The starting design was a 64-residue minibinder with no well-defined seat on its target, an SGNH hydrolase-type esterase domain-containing protein from Lactobacillaceae. All structures and outcomes here were computed, and none came from an assay.

Target sequence: MKKIVLFGDAILAGVQHERVTDYFTQRIQTAFPQTQVVNCSIPGHKTSDALTHVQRDVIALHPDIVVLFFGANDILTVHEMKPGYFTNNLAHLITEIGANKVVLVSPPYVDYHKHPERSWPRQIQFGLAAEQMAKNYHLPFINLLEAMQAQQQPEKYLQADGLHFNEAGYDLLEHLLVPAIKQVL

Starting binder sequence: MRFRPLRVIFRSTDPNDPGDFVAYVKDDDGNVYVFTDDGDVIEVDLDDAESMTDDELLRLAGFI

Predicted starting complex, target first:
Amino acid sequence: MKKIVLFGDAILAGVQHERVTDYFTQRIQTAFPQTQVVNCSIPGHKTSDALTHVQRDVIALHPDIVVLFFGANDILTVHEMKPGYFTNNLAHLITEIGANKVVLVSPPYVDYHKHPERSWPRQIQFGLAAEQMAKNYHLPFINLLEAMQAQQQPEKYLQADGLHFNEAGYDLLEHLLVPAIKQVL
Amino acid sequence: MRFRPLRVIFRSTDPNDPGDFVAYVKDDDGNVYVFTDDGDVIEVDLDDAESMTDDELLRLAGFI
């Protein structure tokens, strides 16, 4: 039985109304009923946090596919993370996991009026950085930031807090992610 | 506003320094911007950024 690992922060963890749920994990499990889907995502984590536990919590599970989705916390100005730190951390994660197993998701759109610490320029810059890493390692890549911005009001994908996904946001993520996983399985 | 990359430069010569990341981008109206490591967006008058070398672009952005 093949194993899919979801590895990210609160958004990929499926946080609903301030609680971690299995909501998004179950969507992916339903799409791949002959697989085991494991969600290793932790609210609040950035790529530097991920590096501290990827061996124990992800690689030790012997996954066939890892969905790698970070960025919403990496862009926070309080962390003073340069885009070069983000790309370097992604490179380490990709090489430790194995590039042939990774599906990379860009950082998401975040309502920067509600979250000025996740400013519009940083969102764009980190999205471009993720896209470049996908090109460098020839990864299946979901440009989630661009997909969300294709709507005139990308906030339609977000809960009232302007950060966590609503049902439409998870519909979009599933819609993009399921075909990308199929191509690698 | 949507941005399409013209040039994305990642450069590090020191394993203890994550390196410079600079992106030159064009918006939907054709205006060109440079995104710096600080997350600033600076509008620049560049018509032919695609023909410039990484060193030329880094010098223009003030990194070297």
């Amino acid at each position: 039985m093949k194993k899919i690992v979801l590895f990210g922060d609160a958004i990929l963890a499926g946080v609903q109304h301030e609680r971690v749920t299995d909501y998004f994990t179950q969507r992916i499990q339903t799409a791949f009923p002959q697989t085991q889907v494991v969600n290793c995502s932790i609210p609040g984590h950035k790529t530097s946090d991920a590096l501290t536990h990827v061996q124990r919590d992800v690689i030790a599970l012997h996954p066939d596919i890892v969905v790698l989705f970070f960025g919403a916390n990496d862009i926070l100005t309080v962390h003073e993370m340069k885009p070069g730190y983000f790309t370097n951390n992604l490179a380490h994660l990709i090489t430790e996991i194995g590039a042939n197993k990774v599906v990379l998701v860009s950082p998401p759109y975040v309502d920067y009026h509600k979250h000025p610490e996740r400013s519009w320029p940083r969102q764009i810059q980190f999205g471009l950085a993720a896209e470049q890493m996908a090109k460098n390692y020839h990864l299946p890549f979901i440009n989630l930031l661009e997909a969300m911005q294709a709507q005139q009001q990308p906030e339609k994908y977000l809960q009232a807090d302007g950060l966590h996904f609503n049902e439409a946001g998870y519909d979009l993520l599933e819609h993009l992610l399921v075909p990308a996983i199929k191509q690698v399985l | 506003m949507r941005f399409r990359p013209l040039r994305v430069i990642f450069r590090s010569t020191d394993p203890n320094d994550p390196g410079d990341f600079v992106a030159y981008v064009k918006d939907d109206d054709g205006n060109v911007y440079v995104f710096t490591d600080d997350g600033d967006v600076i509008e620049v008058d560049l018509d032919d950024a695609e023909s410039m070398t990484d060193d030329e672009l880094l010098r223009l952005a003030g990194f070297i």

Each mutant was made from, and compared with, the best design up to that point, called the parent. Mutations are always in the binder, and every residue mentioned with a number above 64 belongs to the target.

## Mutant 1: F21R and G39N

F21R, in strand 2, together with G39N, in strand 4, was expected to hurt. Neither mutant nor parent settled into a reliable pose, so contacts could not explain the difference. The starting design remained the parent.

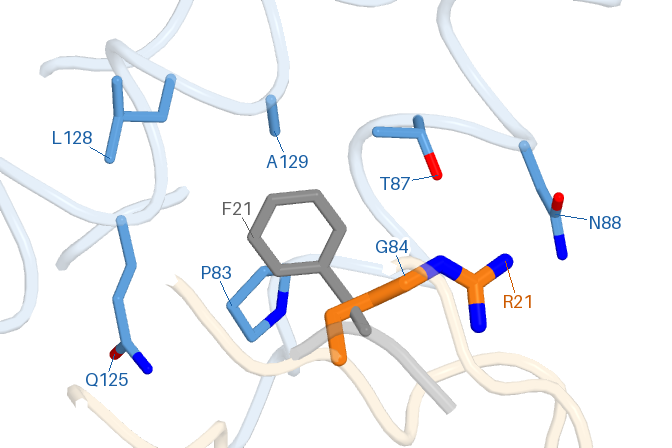
F21R near target residues P83, T87, L128 and A129, with the old side chain in gray, the new one in orange and the target's residues in blue. Throughout, dashed lines are the polar contacts of just the one model drawn; a bond that most other predictions lack is treated as absent in the text.

## Mutant 2: F10L, F35L and V41A

With F10L, F35L and V41A, the binder was far more likely to bind, by the model. A defined pose appeared. L35, in strand 3, lay against the target's P121, I124 and Q125, its backbone hydrogen-bonding to Q125. A41, in strand 4, rested on W120 and P121, while L10, in strand 1, only grazed T87, M133 and N136. All three side chains had shrunk but stayed hydrophobic, which perhaps let the sheet approach the target's helices, though none could be credited alone. This became the parent.

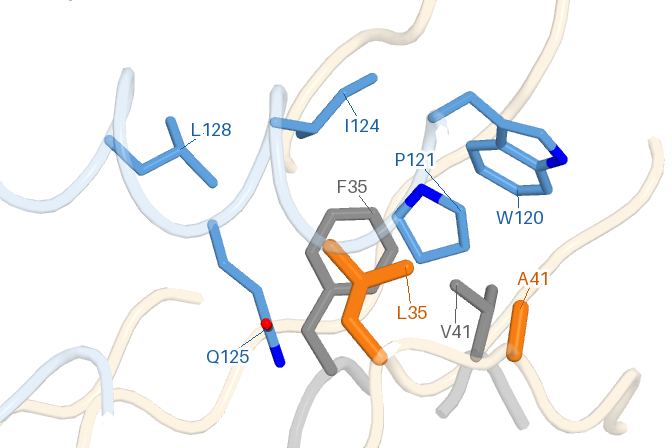
F35L and V41A beside the target's W120, P121, I124 and Q125.

## Mutant 3: L10I, L35M and D38S

Combining L10I, L35M and D38S was expected to reduce affinity sharply. I10 sat more firmly on the target, at T87 and Q132. M35 kept leucine's packing partners but not the backbone hydrogen bond, and S38, in a loop, lost aspartate's faint contact with V78. Although V8 reached Q132 and D37 reached K82, the binder's F3 and Y33 left W120, and F21 left L128. Those hydrophobic losses probably outweighed the gains.

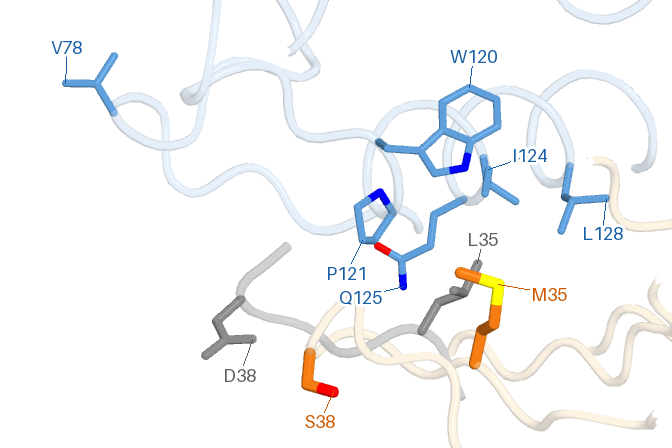
L35M and D38S with the target's V78, P121, I124 and Q125.

## Mutant 4: L35G and D40E

L35G with D40E was expected to hurt badly. Glycine preserved the backbone hydrogen bond to Q125 but had no side chain to cover P121, I124 and Q125. In strand 4, E40 brushed P121 just as aspartate had. The missing leucine was the likelier cause, since glycine both leaves hydrophobic surface uncovered and tends to destabilize a strand.

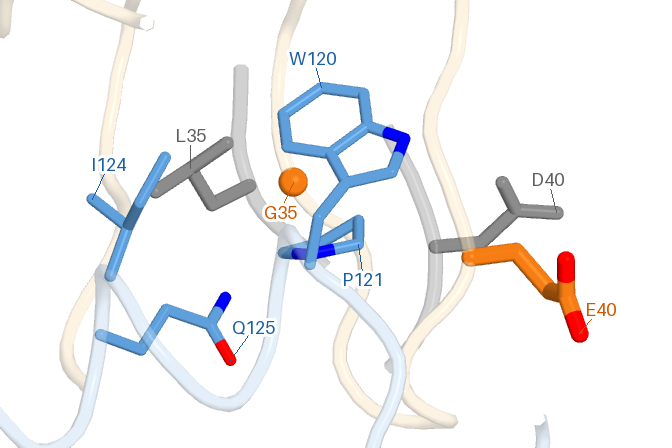
L35G and D40E facing the target's P121, I124 and Q125.

## Mutant 5: F21V and D38N

The pair F21V and D38N was expected to enhance affinity. F21 had spread across the target's P83, T87, L128 and A129, whereas valine touched only L128 and A129. N38, like aspartate, merely skimmed V78, and L35 lost its backbone hydrogen bond to Q125. The contacts therefore offered no clear explanation. Valine's preference for strands or the removal of a negative charge may have contributed. Both mutations were carried into the new parent.

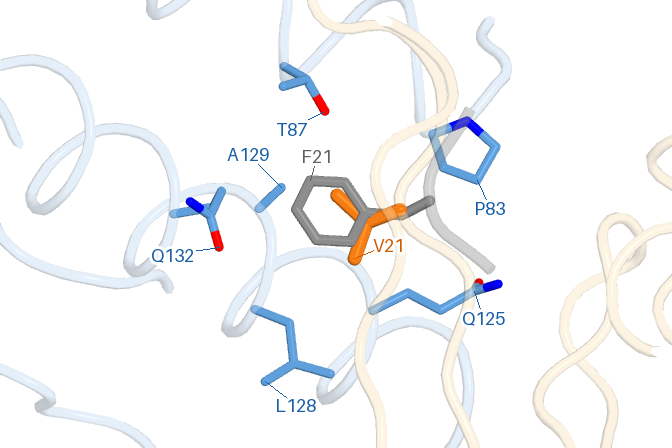
F21V among the target's P83, T87, L128 and A129.

## Mutant 6: G19N and A23F

G19N and A23F made the binder much less likely to bind, by the model. The backbone of G19, in a loop, had hydrogen-bonded to the target's T87 and N88; N19 instead lay against G84 and bonded to it backbone to backbone. In strand 2, A23 had scarcely reached L128, while F23 covered Q125, L128 and A129.

The pose shifted. D17 gained a salt bridge to K82 and L35 regained its bond to Q125, but V8 and V21 came off L128, and L35 off P121. The added bulk seemed to displace existing packing.

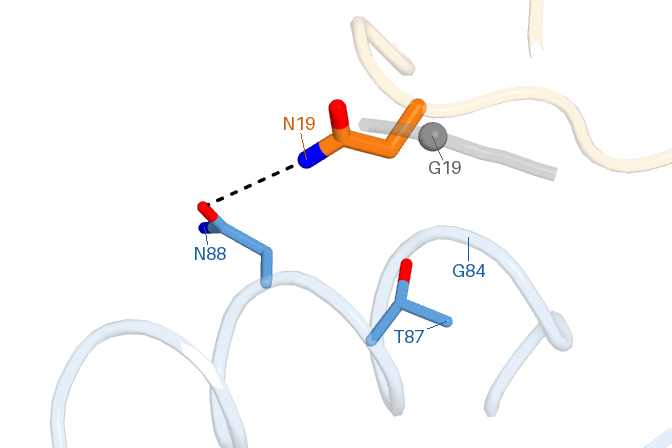
G19N next to the target's G84, T87 and N88.

## Mutant 7: D17E, G19N and A23F

A large loss of affinity was expected from D17E, G19N and A23F together. No dependable pose remained, so the parent's contacts from D17 to N88 and from G19 to T87 and N88 had no clear counterpart. Only D17E distinguished this from mutant 6, suggesting that the longer acid further unsettled an already disturbed loop.

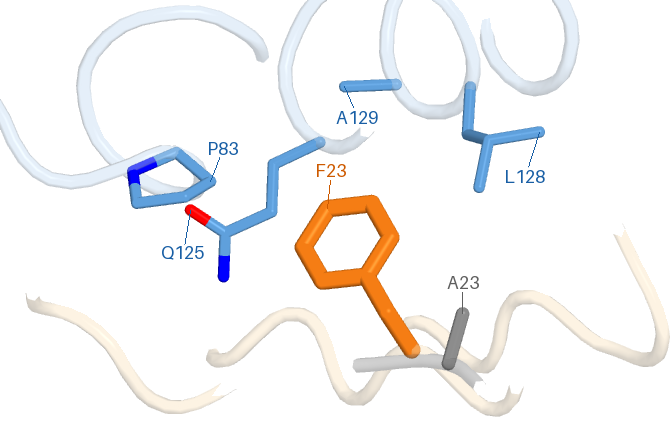
A23F with the target's P83, Q125, L128 and A129.

## Mutant 8: D17F and L35F

Introducing D17F and L35F was expected to hurt considerably. F17 still lay on the target's N88, and F35 met the same residues as leucine: W120, P121, I124 and Q125. D37 gained packing against K82, while V8 lost L128. So modest a change in contacts did not fully explain the outcome, but the rings reached no new partners and may have crowded the fit.

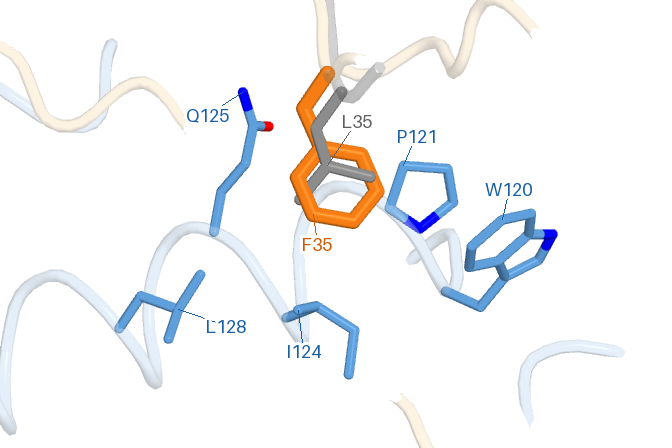
L35F against the target's W120, P121, I124 and Q125.

## Mutant 9: F3Y and A23F

By the model, a binder carrying F3Y and A23F was far less likely to bind. Y3, in strand 1, kept phenylalanine's contacts with W120 and I124. F23 extended over P83, Q125, L128 and A129, but V8 and V21 again lost L128, and D37 lost its salt bridge to K82. The repeat of the L128 losses from mutant 6 pointed to the ring at 23 acting as a wedge, although A23F was never tried alone.

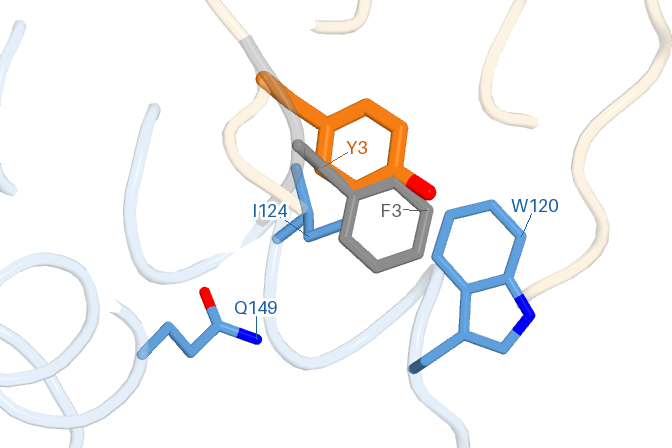
F3Y near the target's W120, I124 and Q149.

## Mutant 10: P15M, G19N and Y33S

P15M, G19N and Y33S were expected to reduce affinity. M15 just reached the target's N88, where the loop proline had made no lasting contact. N19 gave up glycine's hydrogen bonds to T87 and N88 for a glancing touch on G84. In strand 3, serine was too short to reproduce the packing of Y33 on W120. New contacts from F3 to Y112 and from P18 to G84 apparently did not compensate.

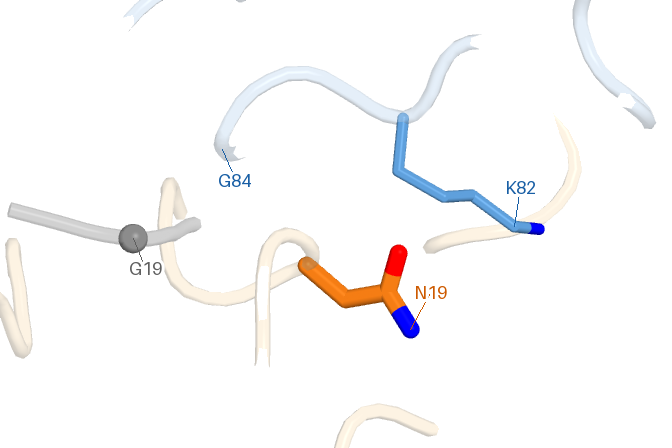
G19N near the target's K82 and G84, with the old binder laid onto the new pose.

## Mutant 11: R2Q, L35Q and T36S

The combination of R2Q, L35Q and T36S was expected to do substantial harm. The pose became uncertain. In the parent, R2 had lain on Q149 and A150, L35 had covered W120, P121, I124 and Q125, and the backbone of T36 had bonded to Q125. A polar glutamine on that largely hydrophobic patch was a plausible culprit, but the three effects could not be separated.

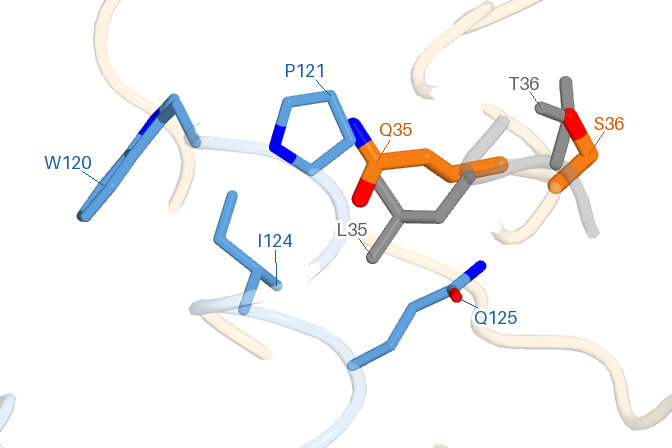
L35Q and T36S with the target's W120, P121, I124 and Q125.

## Mutant 12: F3L and P18W

With F3L and P18W, affinity was expected to fall steeply. L3 retained W120 and I124, and the binder's M1 joined it on W120. The larger change was in the loop: P18 had nestled against T87, N88 and M133, while tryptophan only brushed G84 and N88. Proline's compact, rigid ring probably both fitted this spot and held the loop in shape.

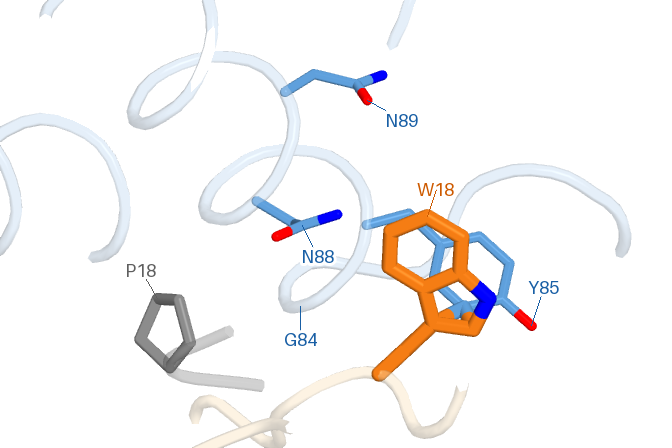
P18W beside the target's G84, Y85, N88 and N89, with the old binder laid onto the new pose.

## Mutant 13: D17E, A41S and F63Q

D17E, A41S and F63Q left the binder much less likely to bind, by the model. Position 17 exchanged packing on N88 for a backbone hydrogen bond to it. S41 kept W120 but lost P121, Q63 abandoned the target's P83, which phenylalanine had covered near the binder's C terminus, and V21 slipped off L128. Making two nonpolar contact residues polar probably cost more than the hydrogen bond returned.

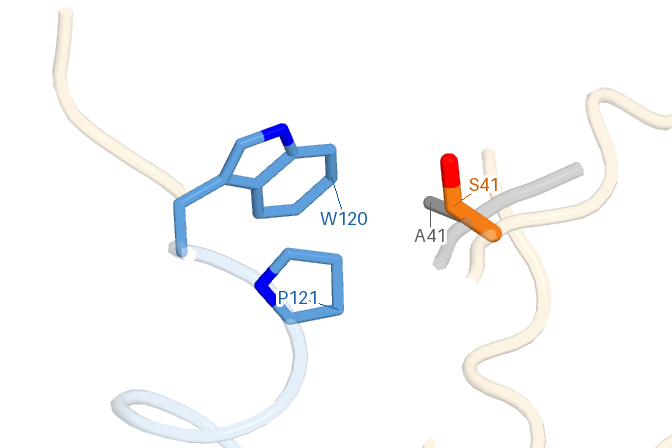
A41S opposite the target's W120 and P121.

## Mutant 14: F3L and D20H

Pairing F3L with D20H was expected to reduce affinity greatly. L3 again held W120 and I124, with M1 moving onto W120. The loop residue D20 had hydrogen-bonded to the backbone of the target's G84, which histidine hardly touched. A carboxylate suits an exposed backbone amide, so that loss may have mattered. So may the missing ring at position 3, since both F3L mutants fared poorly.

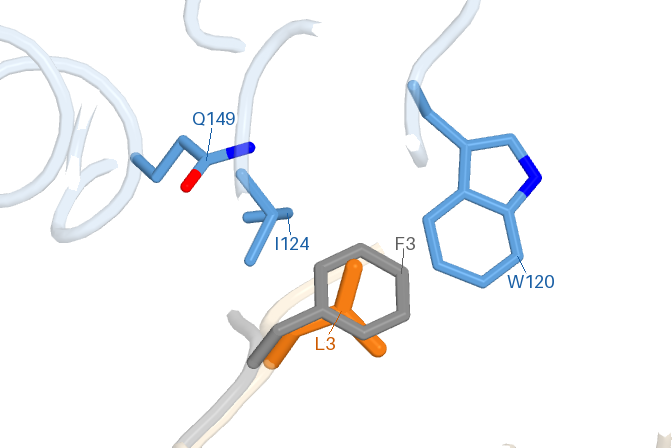
F3L with the target's W120, I124 and Q149.

## Mutant 15: P18H and A41W

P18H plus A41W was expected to hurt severely. H18 kept N88 but lost proline's contacts with T87 and M133. W41 added I124 to alanine's partners, W120 and P121, yet Y33 came off W120 and L35 off P121. The indole seemed to compete with its neighbours for the same surface, while the loop lost part of its seat.

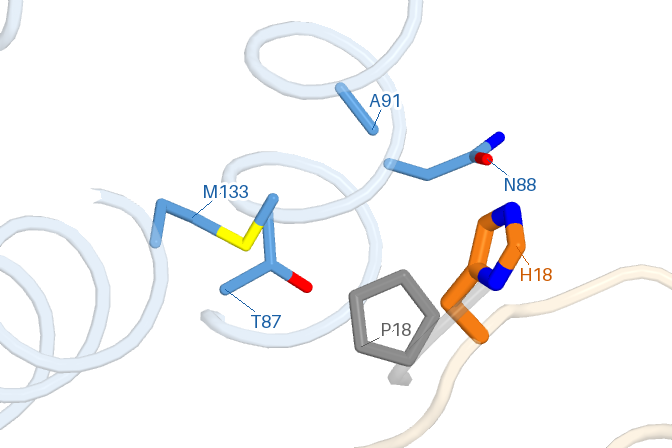
P18H among the target's T87, N88, A91 and M133.

## Mutant 16: T36H and N38K

For T36H with N38K, the expectation was a large drop in affinity. H36 only grazed Q125, losing the backbone hydrogen bond made by threonine, and K38 no longer reached V78. V21 gained a backbone bond to Q125 but left L128, and the salt bridge from D37 to K82 disappeared. A lysine next to D37 might have diverted the acid or repelled K82, though histidine could equally have disturbed the strand.

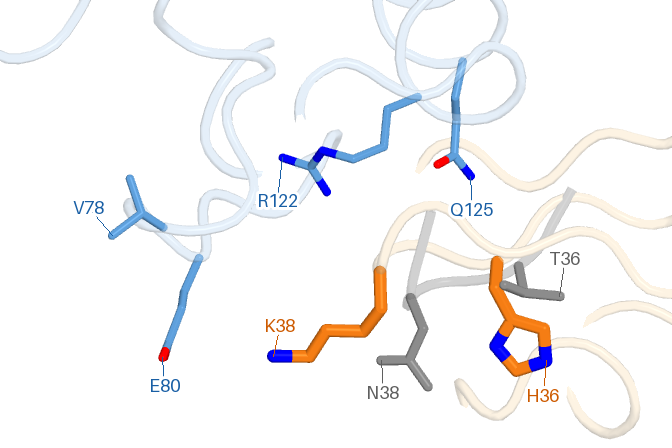
T36H and N38K with the target's V78, E80, R122 and Q125.

## What the target wants

The best design was mutant 5, carrying F10L, F21V, F35L, D38N and V41A. It had a confidently modelled interface and was predicted to be far more likely to bind than the start.

Final binder sequence: MRFRPLRVILRSTDPNDPGDVVAYVKDDDGNVYVLTDNGDAIEVDLDDAESMTDDELLRLAGFI

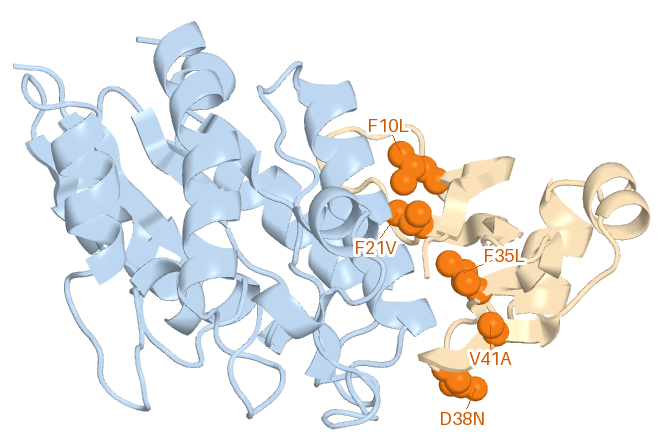
The whole final complex, with the target in pale blue, the binder in pale orange and the side chains that differ from the start as orange spheres.

The predictions favored a closely fitting hydrophobic sheet laid over the target's helices. Around the target's W120, P121 and I124, that meant aromatics at binder positions 3 and 33, leucine at 35 and a small alanine at 41. Around L128 and A129, it meant the compact P5, V8 and V21, with position 23 left small. L10 on Q132, F63 on P83 and R2 on Q149 and A150 extended the packing.

The binder's loop from 17 to 20 was favored unchanged: D17 against N88, proline at 18 on T87, N88 and M133, glycine at 19 bonding through its backbone to T87 and N88, and aspartate at 20 bonding to the backbone of G84. The other polar anchors were the backbones of T36 and G39, bonded to Q125 and S119, and the acid at 37, paired with K82.

Mutations always came in groups, so the preference at any one position remains an inference. Overall, the predictions argued against large rings at 18, 23, 35 and 41, against polar replacements for the hydrophobic contacts, and against buying a new contact at the expense of the packing on W120, P121 or L128.